Fitting a minibinder to a TFIIB-type zinc ribbon protein

How can a small helical protein complement a surface where aromatic rings lie among charged side chains? Rings favor nonpolar cover, while charges need water or a suitable partner. A mostly helical site on the target, a TFIIB-type zinc ribbon-containing protein from Bacillales, poses both demands. All structures and outcomes here are computed rather than measured, so real binding may differ.

The target sequence: MKTCPYCGSNVEFNEMNNQYYCDFCCMILDPLIVKNNGERIDIRVNEAPLDVHIDKTTPELMTLSTFELLYLLKAIRKERSDMYGYMNTFYKASQQDNEAAFKEYEEQSGKDYMFFTKKAFIVENIIRTRLGYVPTRITDSYLAKYVEYIKNDKNKPMIIRTERKNKV

The starting binder, 81 residues long: SSAALKREVAILERQALRALAEINKNDDDVEQLTSLEKTFVGIFKSDDSDAVKIAKLRDNIAVLNAVVAEVNPEAAARNGN

This is the structural model for those sequences.
């Protein structure tokens, strides 16, 4: 009987999507890590580099741990903020000078801003489904505390989530 | 390697863009800022090799960082890492 490697819940292969899905963890599972009879593995706390993950589809992102998604979201929010700053900088430059490249950089920065905004929305929605909320600010300190929480929770019984928080 | 040079160009370009944005937020000397912006855009879009771009960016970023330090000393301090 196939089970989720993190919580031990029964999972079935969906041939339409070629994937396993764990409703309890809200995760898409690689068939190679799916276990039997409730056997479990450790939750991944790997850093999730932006360049490795930024072009992933939503189903591919759902294979990442919540820590990996939080790490990635921090980087996405930073890129979004940078692109907004670049867009504003070159907008003002284009008001002062006819240099064609100023408008070009403004337009490209605007497109990149929208791209990271959409990616942030996708990752935030996955996190919200798993945690019941999305952190408004993700710092290195926040991530370090999250890792400590996971390490300390390792030896506890798996918590059955029968209620979700009623907050964003 | 060629891949290493491209990464270094991208890093320096991002450093320059962040500094220009910081000056834009904190300085009302529009002519100086526009002149700096034209210099960097010229480097970014040039046909220069990556090695030449790196040399030009490093030289011109030193000027940018001096301007950033005048308009926002806290931002200059954050660039230490």
């Amino acid at each position: 009987m196939k089970t989720c490697p993190y919580c031990g819940s029964n999972v079935e292969f969906n041939e339409m999507n070629n994937q396993y899905y764990c409703d309890f963890c809200c995760m898409i599972l690689d068939p190679l890590i799916v276990k039997n009879n409730g056997e479990r593995i450790d939750i991944r706390v790997n850093e999730a580099p932006l360049d490795v993950h930024i072009d992933k589809t939503t189903p591919e992102l759902m294979t990442l741990s919540t820590f990996e998604l939080l790490y990635l979201l921090k980087a996405i929010r930073k890129e979004r903020s940078d692109m907004y700053g670049y867009m504003n900088t070159f907008y003002k430059a284009s008001q002062q000078d006819n240099e064609a490249a100023f408008k070009e950089y403004e337009e490209q920065s605007g497109k990149d801003y929208m791209f990271f905004t959409k990616k942030a929305f996708i990752v935030e929605n996955i996190i919200r489904t798993r945690l019941g909320y999305v952190p408004t600010r993700i710092t290195d300190s926040y991530l370090a505390k999250y890792v400590e929480y996971i390490k300390n929770d390792k030896n506890k019984p798996m918590i059955i989530r029968t209620e979700r928080k009623n907050k964003v | 390697s060629s891949a290493a040079l491209k990464r270094e160009v991208a890093i320096l370009e991002r450093q320059a863009l962040r500094a220009l944005a910081e000056i834009n937020k904190n300085d009302d000397d529009v002519e100086q800022l526009t002149s700096l912006e034209k210099t960097f855009v010229g480097i970014f879009k040039s046909d220069d090799s990556d090695a030449v771009k790196i040399a030009k960016l490093r030289d011109n970023i030193a000027v940018l960082n001096a301007v950033v330090a005048e308009v926002n000393p806290e931002a200059a301090a954050r660039n230490g890492n």

Each trial makes replacements in the binder and is compared with the reference, the best design so far.

What does Phe44Met do, in the binder's second helix, where the phenylalanine rests against target Tyr105? It brings a large predicted gain and becomes the reference. Met44 only grazes Tyr105, but binder Glu13 now hydrogen-bonds to that tyrosine and binder Leu17 lies against it, while binder Lys45 loses contact with it. Removing the rigid ring probably lets the first helix settle closer.

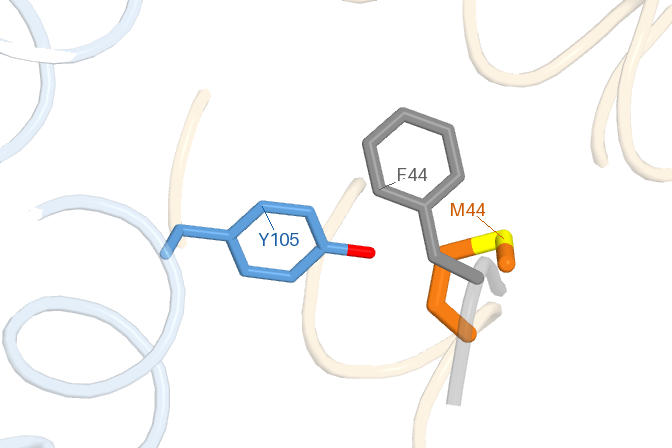
Phe44Met beside target Tyr105, with the old side chain gray, the new one orange and the target's residues blue. Here and below, any dashes link polar atoms that lie close in one sampled model; a bond that most other predictions lack is treated as absent in the text.

How does Lys45Gln + Ala55Gln fare? Lys45 touches target Ala101 and forms a salt bridge with target Glu104, while Ala55, in the third helix, has no lasting contact. Predicted binding is much weaker, and the reference stands. Gln45 keeps Ala101 but loses the bridge, and Gln55 stays off the target. The lost charge pair may contribute, though neither replacement is tested alone.

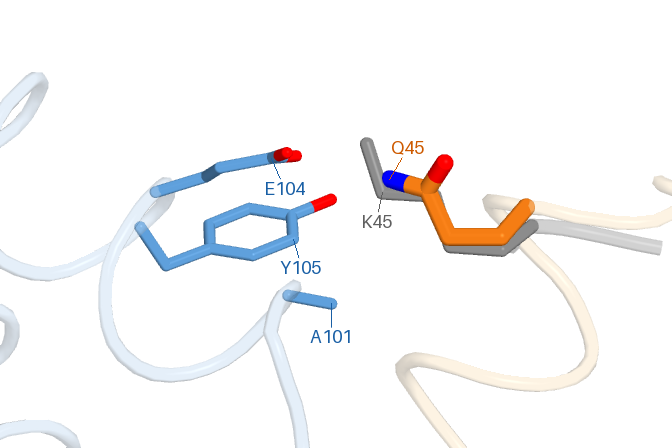
Lys45Gln with target Ala101, Glu104 and Tyr105.

What follows from Met44Glu, which puts a charge where methionine brushes target Tyr105? The variant comes out far behind in the prediction, so Met44 stays. The binder can no longer be placed reliably. A carboxylate is costly to remove from water, and the edge of an aromatic patch probably offers little in return.

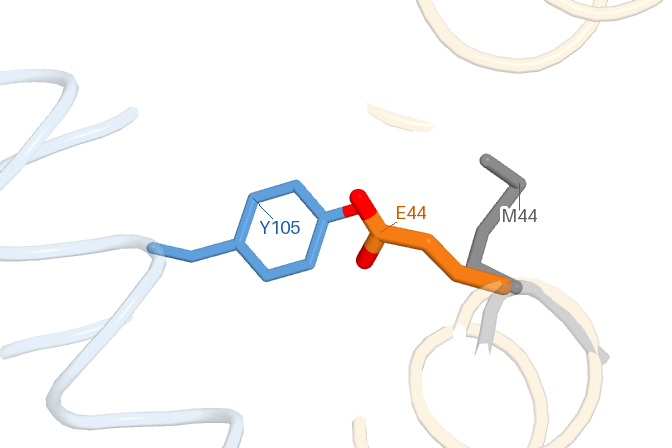
Met44Glu near target Tyr105, with the variant laid onto the earlier pose.

What about Arg18Asp + Lys45Arg? Arg18, in the first helix, pairs with target Asp82, leans on target Tyr86 and lies near the like charge of target Lys78. Lys45 meets target Ala101 and Glu104. The pair is computed to be highly unfavorable and is dropped. No dependable binding arrangement emerges, so contacts cannot show which replacement is responsible.

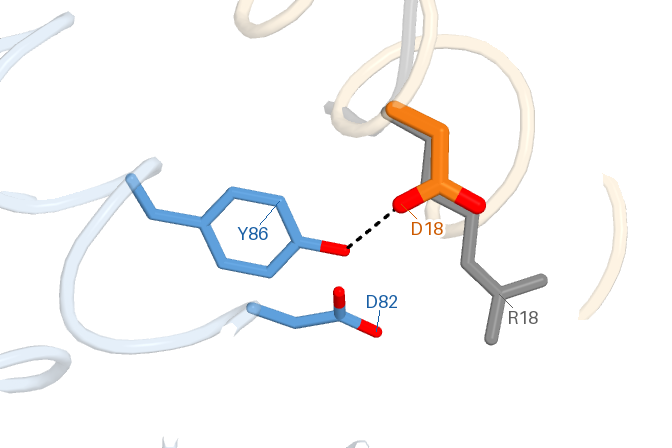
Arg18Asp with target Asp82 and Tyr86.

How does the interface respond to Asn24Thr + Val41Ser? Asn24 hydrogen-bonds to target Asn88 and touches Thr89, while Val41 nestles among target Glu99, Ala101, Phe102 and Tyr105. The result is a large predicted loss, and neither replacement is kept. Thr24 retains only Thr89, and Ser41 scarcely reaches Tyr105. The binder shifts, its Arg14 trading salt bridges with target Glu79 and Asp82 for one with Asp112. Losing a hydrogen bond and a nonpolar anchor together may unseat it.

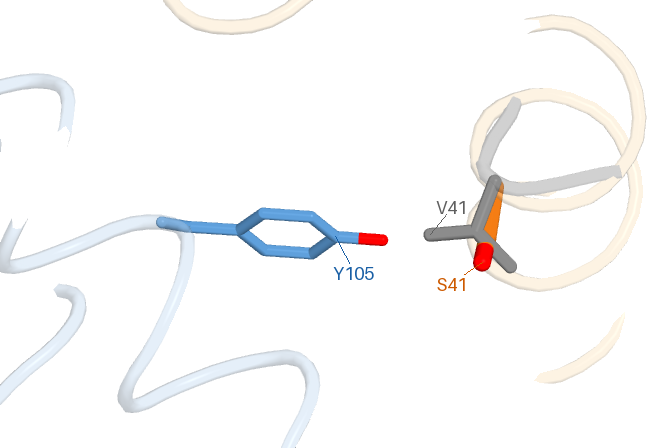
Val41Ser near target Tyr105, with the old binder laid onto the new pose.

What happens with Leu20His + Lys45Ile, given that Leu20 lightly touches target Thr89 and Phe90 and Lys45 bridges to target Glu104? By the model, this variant is far less likely to bind, and it is set aside. Its position on the target is uncertain. A polar ring near Phe90, the missing charge, or both could be at fault.

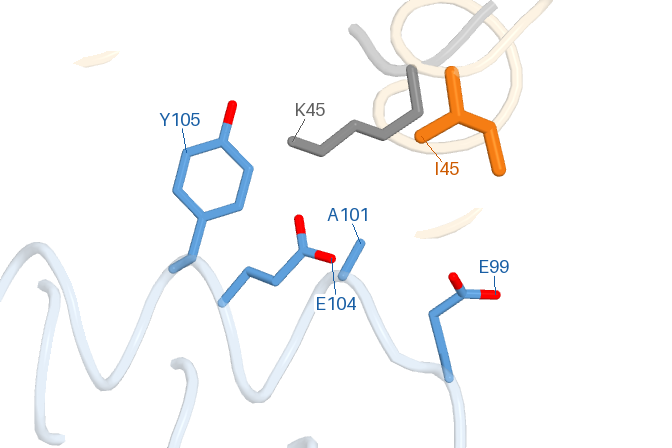
Lys45Ile overlaid on the earlier pose, with target Glu99, Ala101, Glu104 and Tyr105.

Where does Arg14Val + Arg18Pro lead? Both arginines pair with target Asp82 and lie against target Tyr86, and Arg14 also bridges to target Glu79 and hydrogen-bonds to the tyrosine. Predicted binding is far weaker, leaving the reference in place. There is no trustworthy pose, but neither new side chain can form a salt bridge, and proline probably also disturbs the first helix.

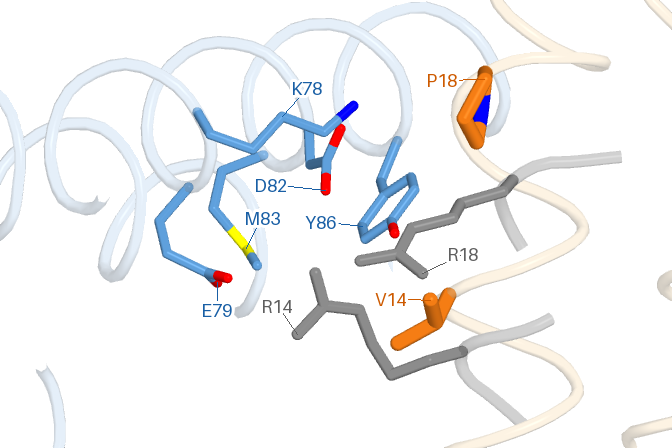
Arg14Val + Arg18Pro overlaid on the earlier pose, with target Lys78, Glu79, Asp82, Met83 and Tyr86.

What is the effect of Glu13Ile + Val30Trp, where Glu13 hydrogen-bonds to target Tyr105 and Val30 touches target Gln96? The prediction puts the pair far behind, and it is discarded. The complex is too uncertain to read contacts from. Isoleucine cannot make the side-chain hydrogen bond, a plausible cost, although the bulk of tryptophan may matter too.

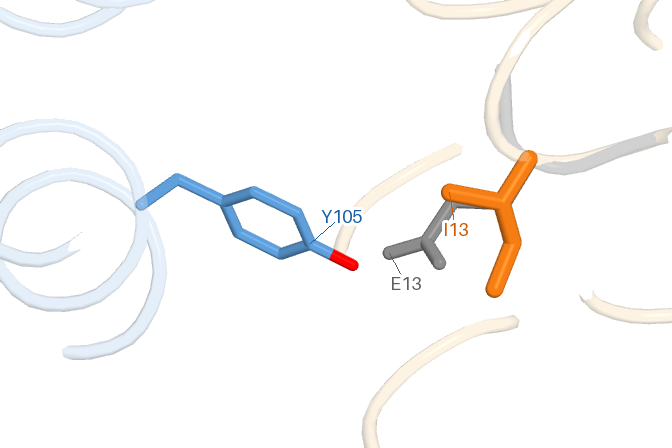
Glu13Ile overlaid on the earlier pose beside target Tyr105.

How does Arg14Lys + Leu17Phe compare? Arg14 engages target Glu79, Asp82 and Tyr86, and Leu17 sits among target Tyr86, Phe90 and Tyr105. A large predicted loss rules the pair out, and the binder finds no convincing placement. Charge and nonpolar character are preserved, so shape probably matters: lysine lacks arginine's broad hydrogen-bonding group, and phenylalanine may crowd the three rings.

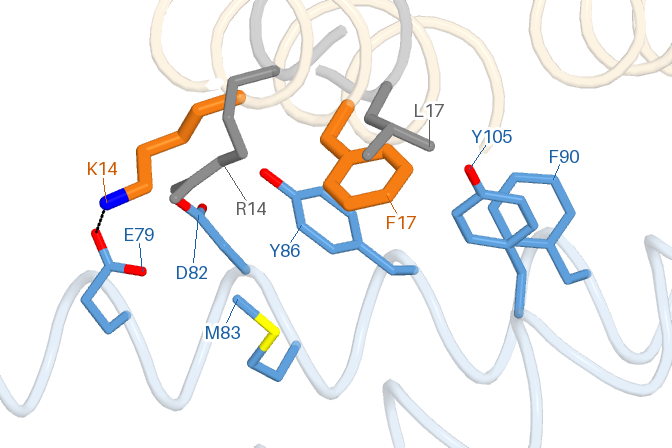
Arg14Lys + Leu17Phe with target Glu79, Asp82, Tyr86, Phe90 and Tyr105.

What does Glu37Trp do in the second helix, where glutamate lies against target Phe90 and Phe102? It is computed to be strongly unfavorable and is not retained. Trp37 reaches target Thr89, Lys92, Ala93 and Phe102, but binder Asn24 loses its hydrogen bond to target Asn88, and binder Val41 loses target Glu99. The large ring seems to gain its contacts at its neighbors' expense.

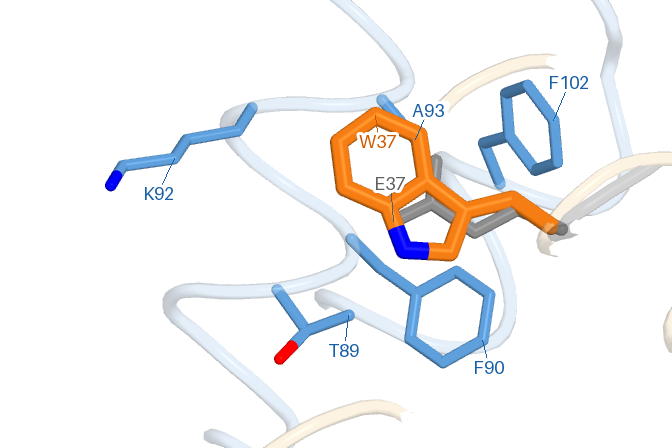
Glu37Trp among target Thr89, Phe90, Lys92, Ala93 and Phe102.

And Val30Phe, at the valine that touches target Gln96? Predicted binding is about the same, so the reference keeps valine. Phe30 has no steady partner, and binder Glu37 loses contact with target Phe90. The Gln96 contact appears to contribute little.

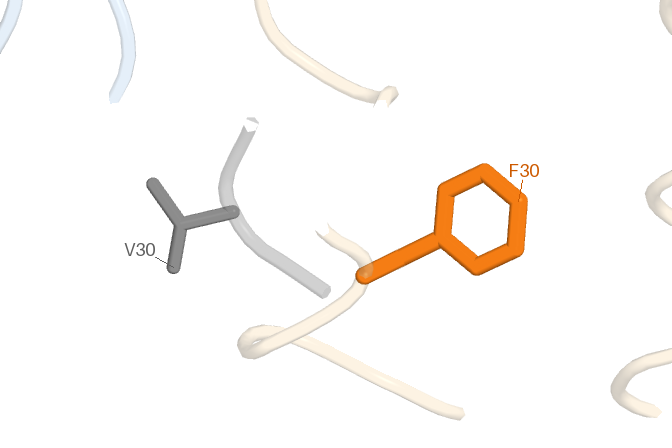
Val30Phe, with the old binder laid onto the new pose and no target residue close enough to draw.

What comes of Val41Ile, which adds one carbon to the side chain held by target Glu99, Ala101, Phe102 and Tyr105? The model makes this variant much less likely to bind, and valine stays. Ile41 exchanges Glu99 for target Phe90, binder Thr34 gains target Phe102, and binder Lys45 loses target Ala101. These modest changes do not explain so large an effect, though a tight limit on size is possible.

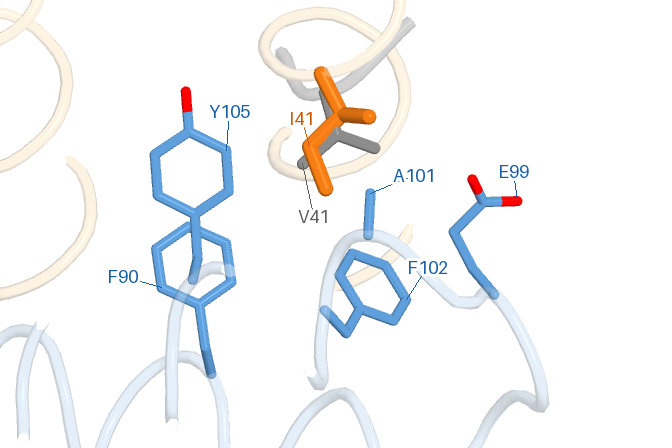
Val41Ile among target Phe90, Glu99, Ala101, Phe102 and Tyr105.

How does Arg18Asp + Asp27Ser turn out? Arg18 contacts target Asp82 and Tyr86 near Lys78, while Asp27 lies in a loop with no lasting target contact. The pair comes out ahead in the prediction and becomes the reference. Asp18 hydrogen-bonds to Tyr86 and removes a positive charge near Lys78, but it now faces the like charge of Asp82, and binder Arg14 lies near Lys78 instead. Ser27 stays off the target. This mixed exchange does not clearly explain the gain, but it suggests that the earlier loss with Arg18Asp depended on the accompanying replacement.

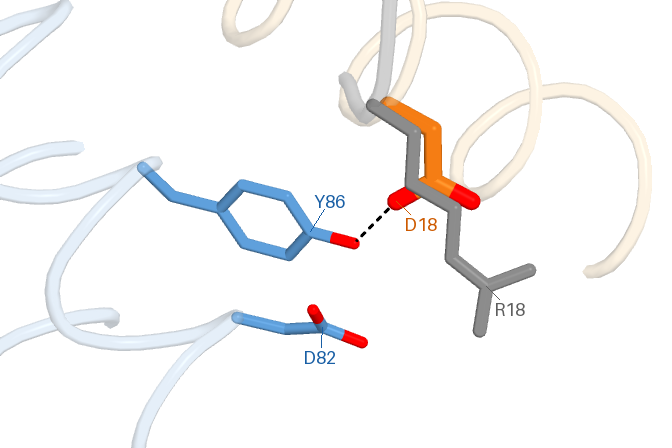
Arg18Asp beside target Asp82 and Tyr86.

What results from Glu37Ala + Ala55Arg, with Glu37 resting on target Phe102 and Ala55 outside the interface? This is a predicted gain, and both replacements are carried forward. Ala37 still touches Phe102, Arg55 finds no steady partner, and binder Asn24 adds hydrogen bonds to target Thr89 and Lys92. A small nonpolar residue may let the helices approach without burying a charge, although a contribution from Arg55 cannot be excluded.

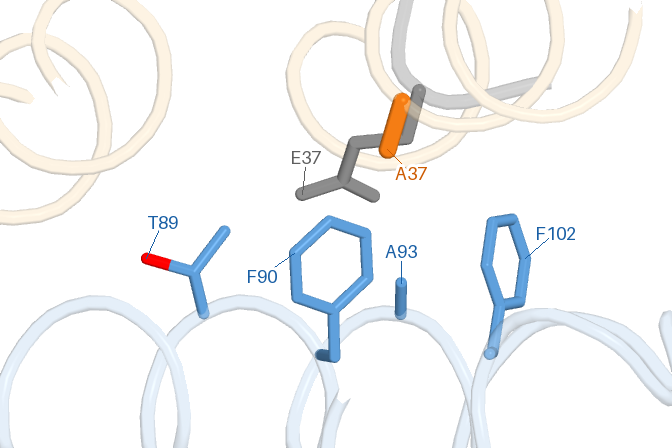
Glu37Ala with target Thr89, Phe90, Ala93 and Phe102.

What does Ala3Glu + Asn26Ser do at opposite ends of the first helix, where neither residue holds a target contact? The prediction is essentially level, and the reference is unchanged. The new side chains also stay clear of the target, which probably explains the tie.

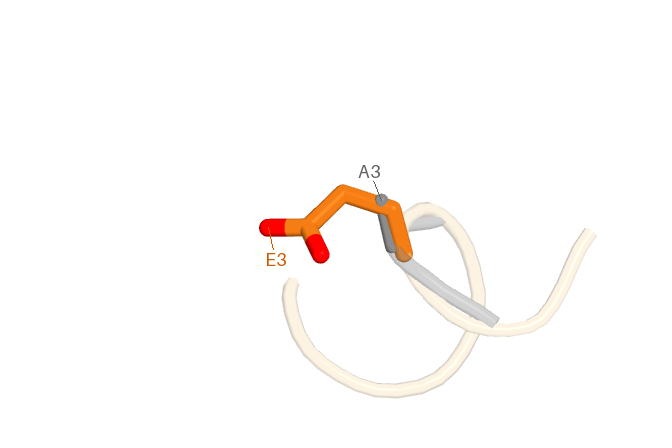
Ala3Glu, with no target residue close enough to draw.

How does Val41Thr + Asn81Gln fare? Val41 meets target Glu99, Ala101, Phe102 and Tyr105, while Asn81, at the binder's tail, has no steady partner. The pair is computed to be roughly neutral and is not adopted. Thr41 exchanges Glu99 for target Phe90, Gln81 remains free, and binder Lys38 loses its packing against target Asp97. Threonine touches the same residues as isoleucine did but is close to valine in size, suggesting that size matters more here than strict nonpolarity.

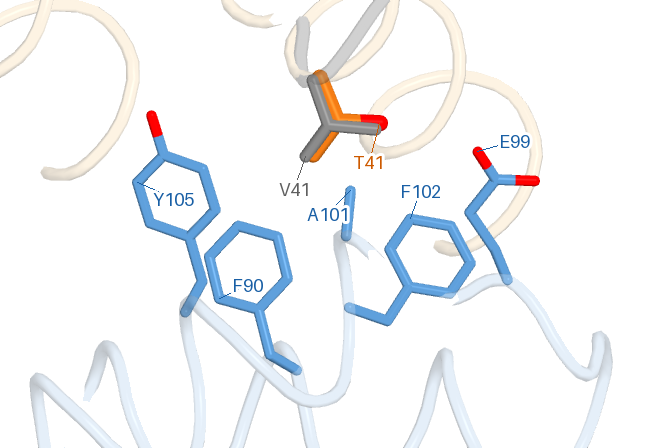
Val41Thr among target Phe90, Glu99, Ala101, Phe102 and Tyr105.

What follows from Lys38Arg + Lys45Asn? Lys38 bridges to target Asp97 and lies along Phe102, and Lys45 meets target Ala101 and Glu104. Predicted binding hardly changes, so both lysines stay. Arg38 keeps only the salt bridge, and Asn45 just skims Ala101. The Glu104 bridge thus seems dispensable in this setting, a reason not to blame the earlier losses on that bridge alone.

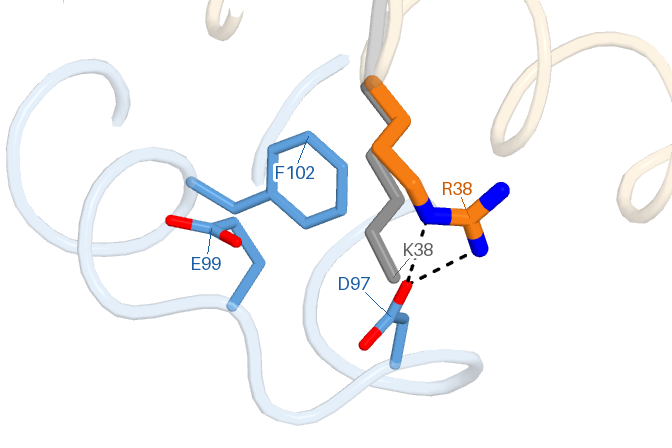
Lys38Arg with target Asp97, Glu99 and Phe102.

What about Leu20His + Ala37Trp, where Leu20 brushes target Thr89 and Phe90 and Ala37 touches target Phe102? The predicted loss is large, and the reference holds. No reliable complex is obtained. Tryptophan at this position was already unfavorable alone, so crowding is a reasonable guess, while the share due to His20 remains unknown.

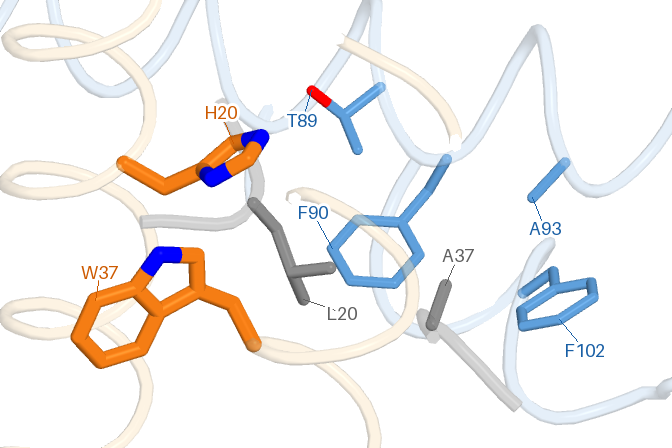
Leu20His + Ala37Trp overlaid on the earlier pose, with target Thr89, Phe90, Ala93 and Phe102.

The best design overall carries Arg18Asp + Asp27Ser + Glu37Ala + Phe44Met + Ala55Arg. It comes out far ahead of the start in the prediction, with a confidently modelled interface.

Its sequence: SSAALKREVAILERQALDALAEINKNSDDVEQLTSLAKTFVGIMKSDDSDAVKIRKLRDNIAVLNAVVAEVNPEAAARNGN

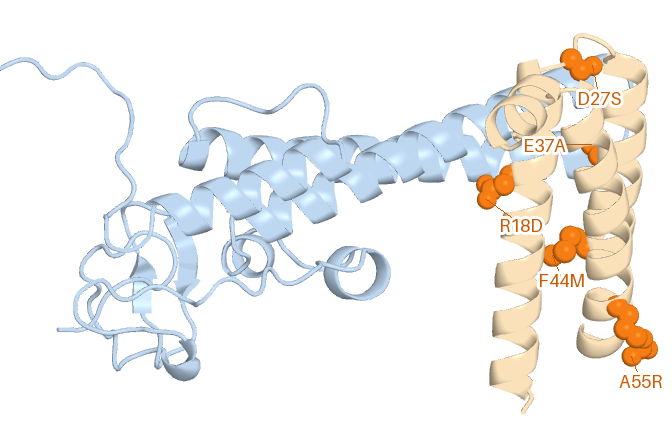
The whole final complex, with the target pale blue, the binder pale orange and side chains that differ from the start as orange spheres.

The predictions favor a binder that covers target Tyr86, Phe90, Phe102 and Tyr105 without crowding them. Binder Leu17, Phe40 and Val41 supply much of that cover. Position 41 appears to need a branched side chain of valine's size, position 44 does best with flexible, uncharged methionine, and position 37 suits alanine, though that evidence comes from a paired replacement.

Around this core, the favored design joins binder Arg14 to target Glu79 and Asp82, binder Glu13 to target Tyr105, binder Asp18 to target Tyr86, and binder Asn24 to target Asn88, Thr89 and Lys92. Binder Lys38 and Lys45 add salt bridges but tolerate some change, as does position 30. The predictions argue most directly against glutamate at 44, tryptophan at 37 and isoleucine at 41. Paired replacements also counsel against proline in the first helix, histidine at 20, and disturbing binder Arg14 and Leu17.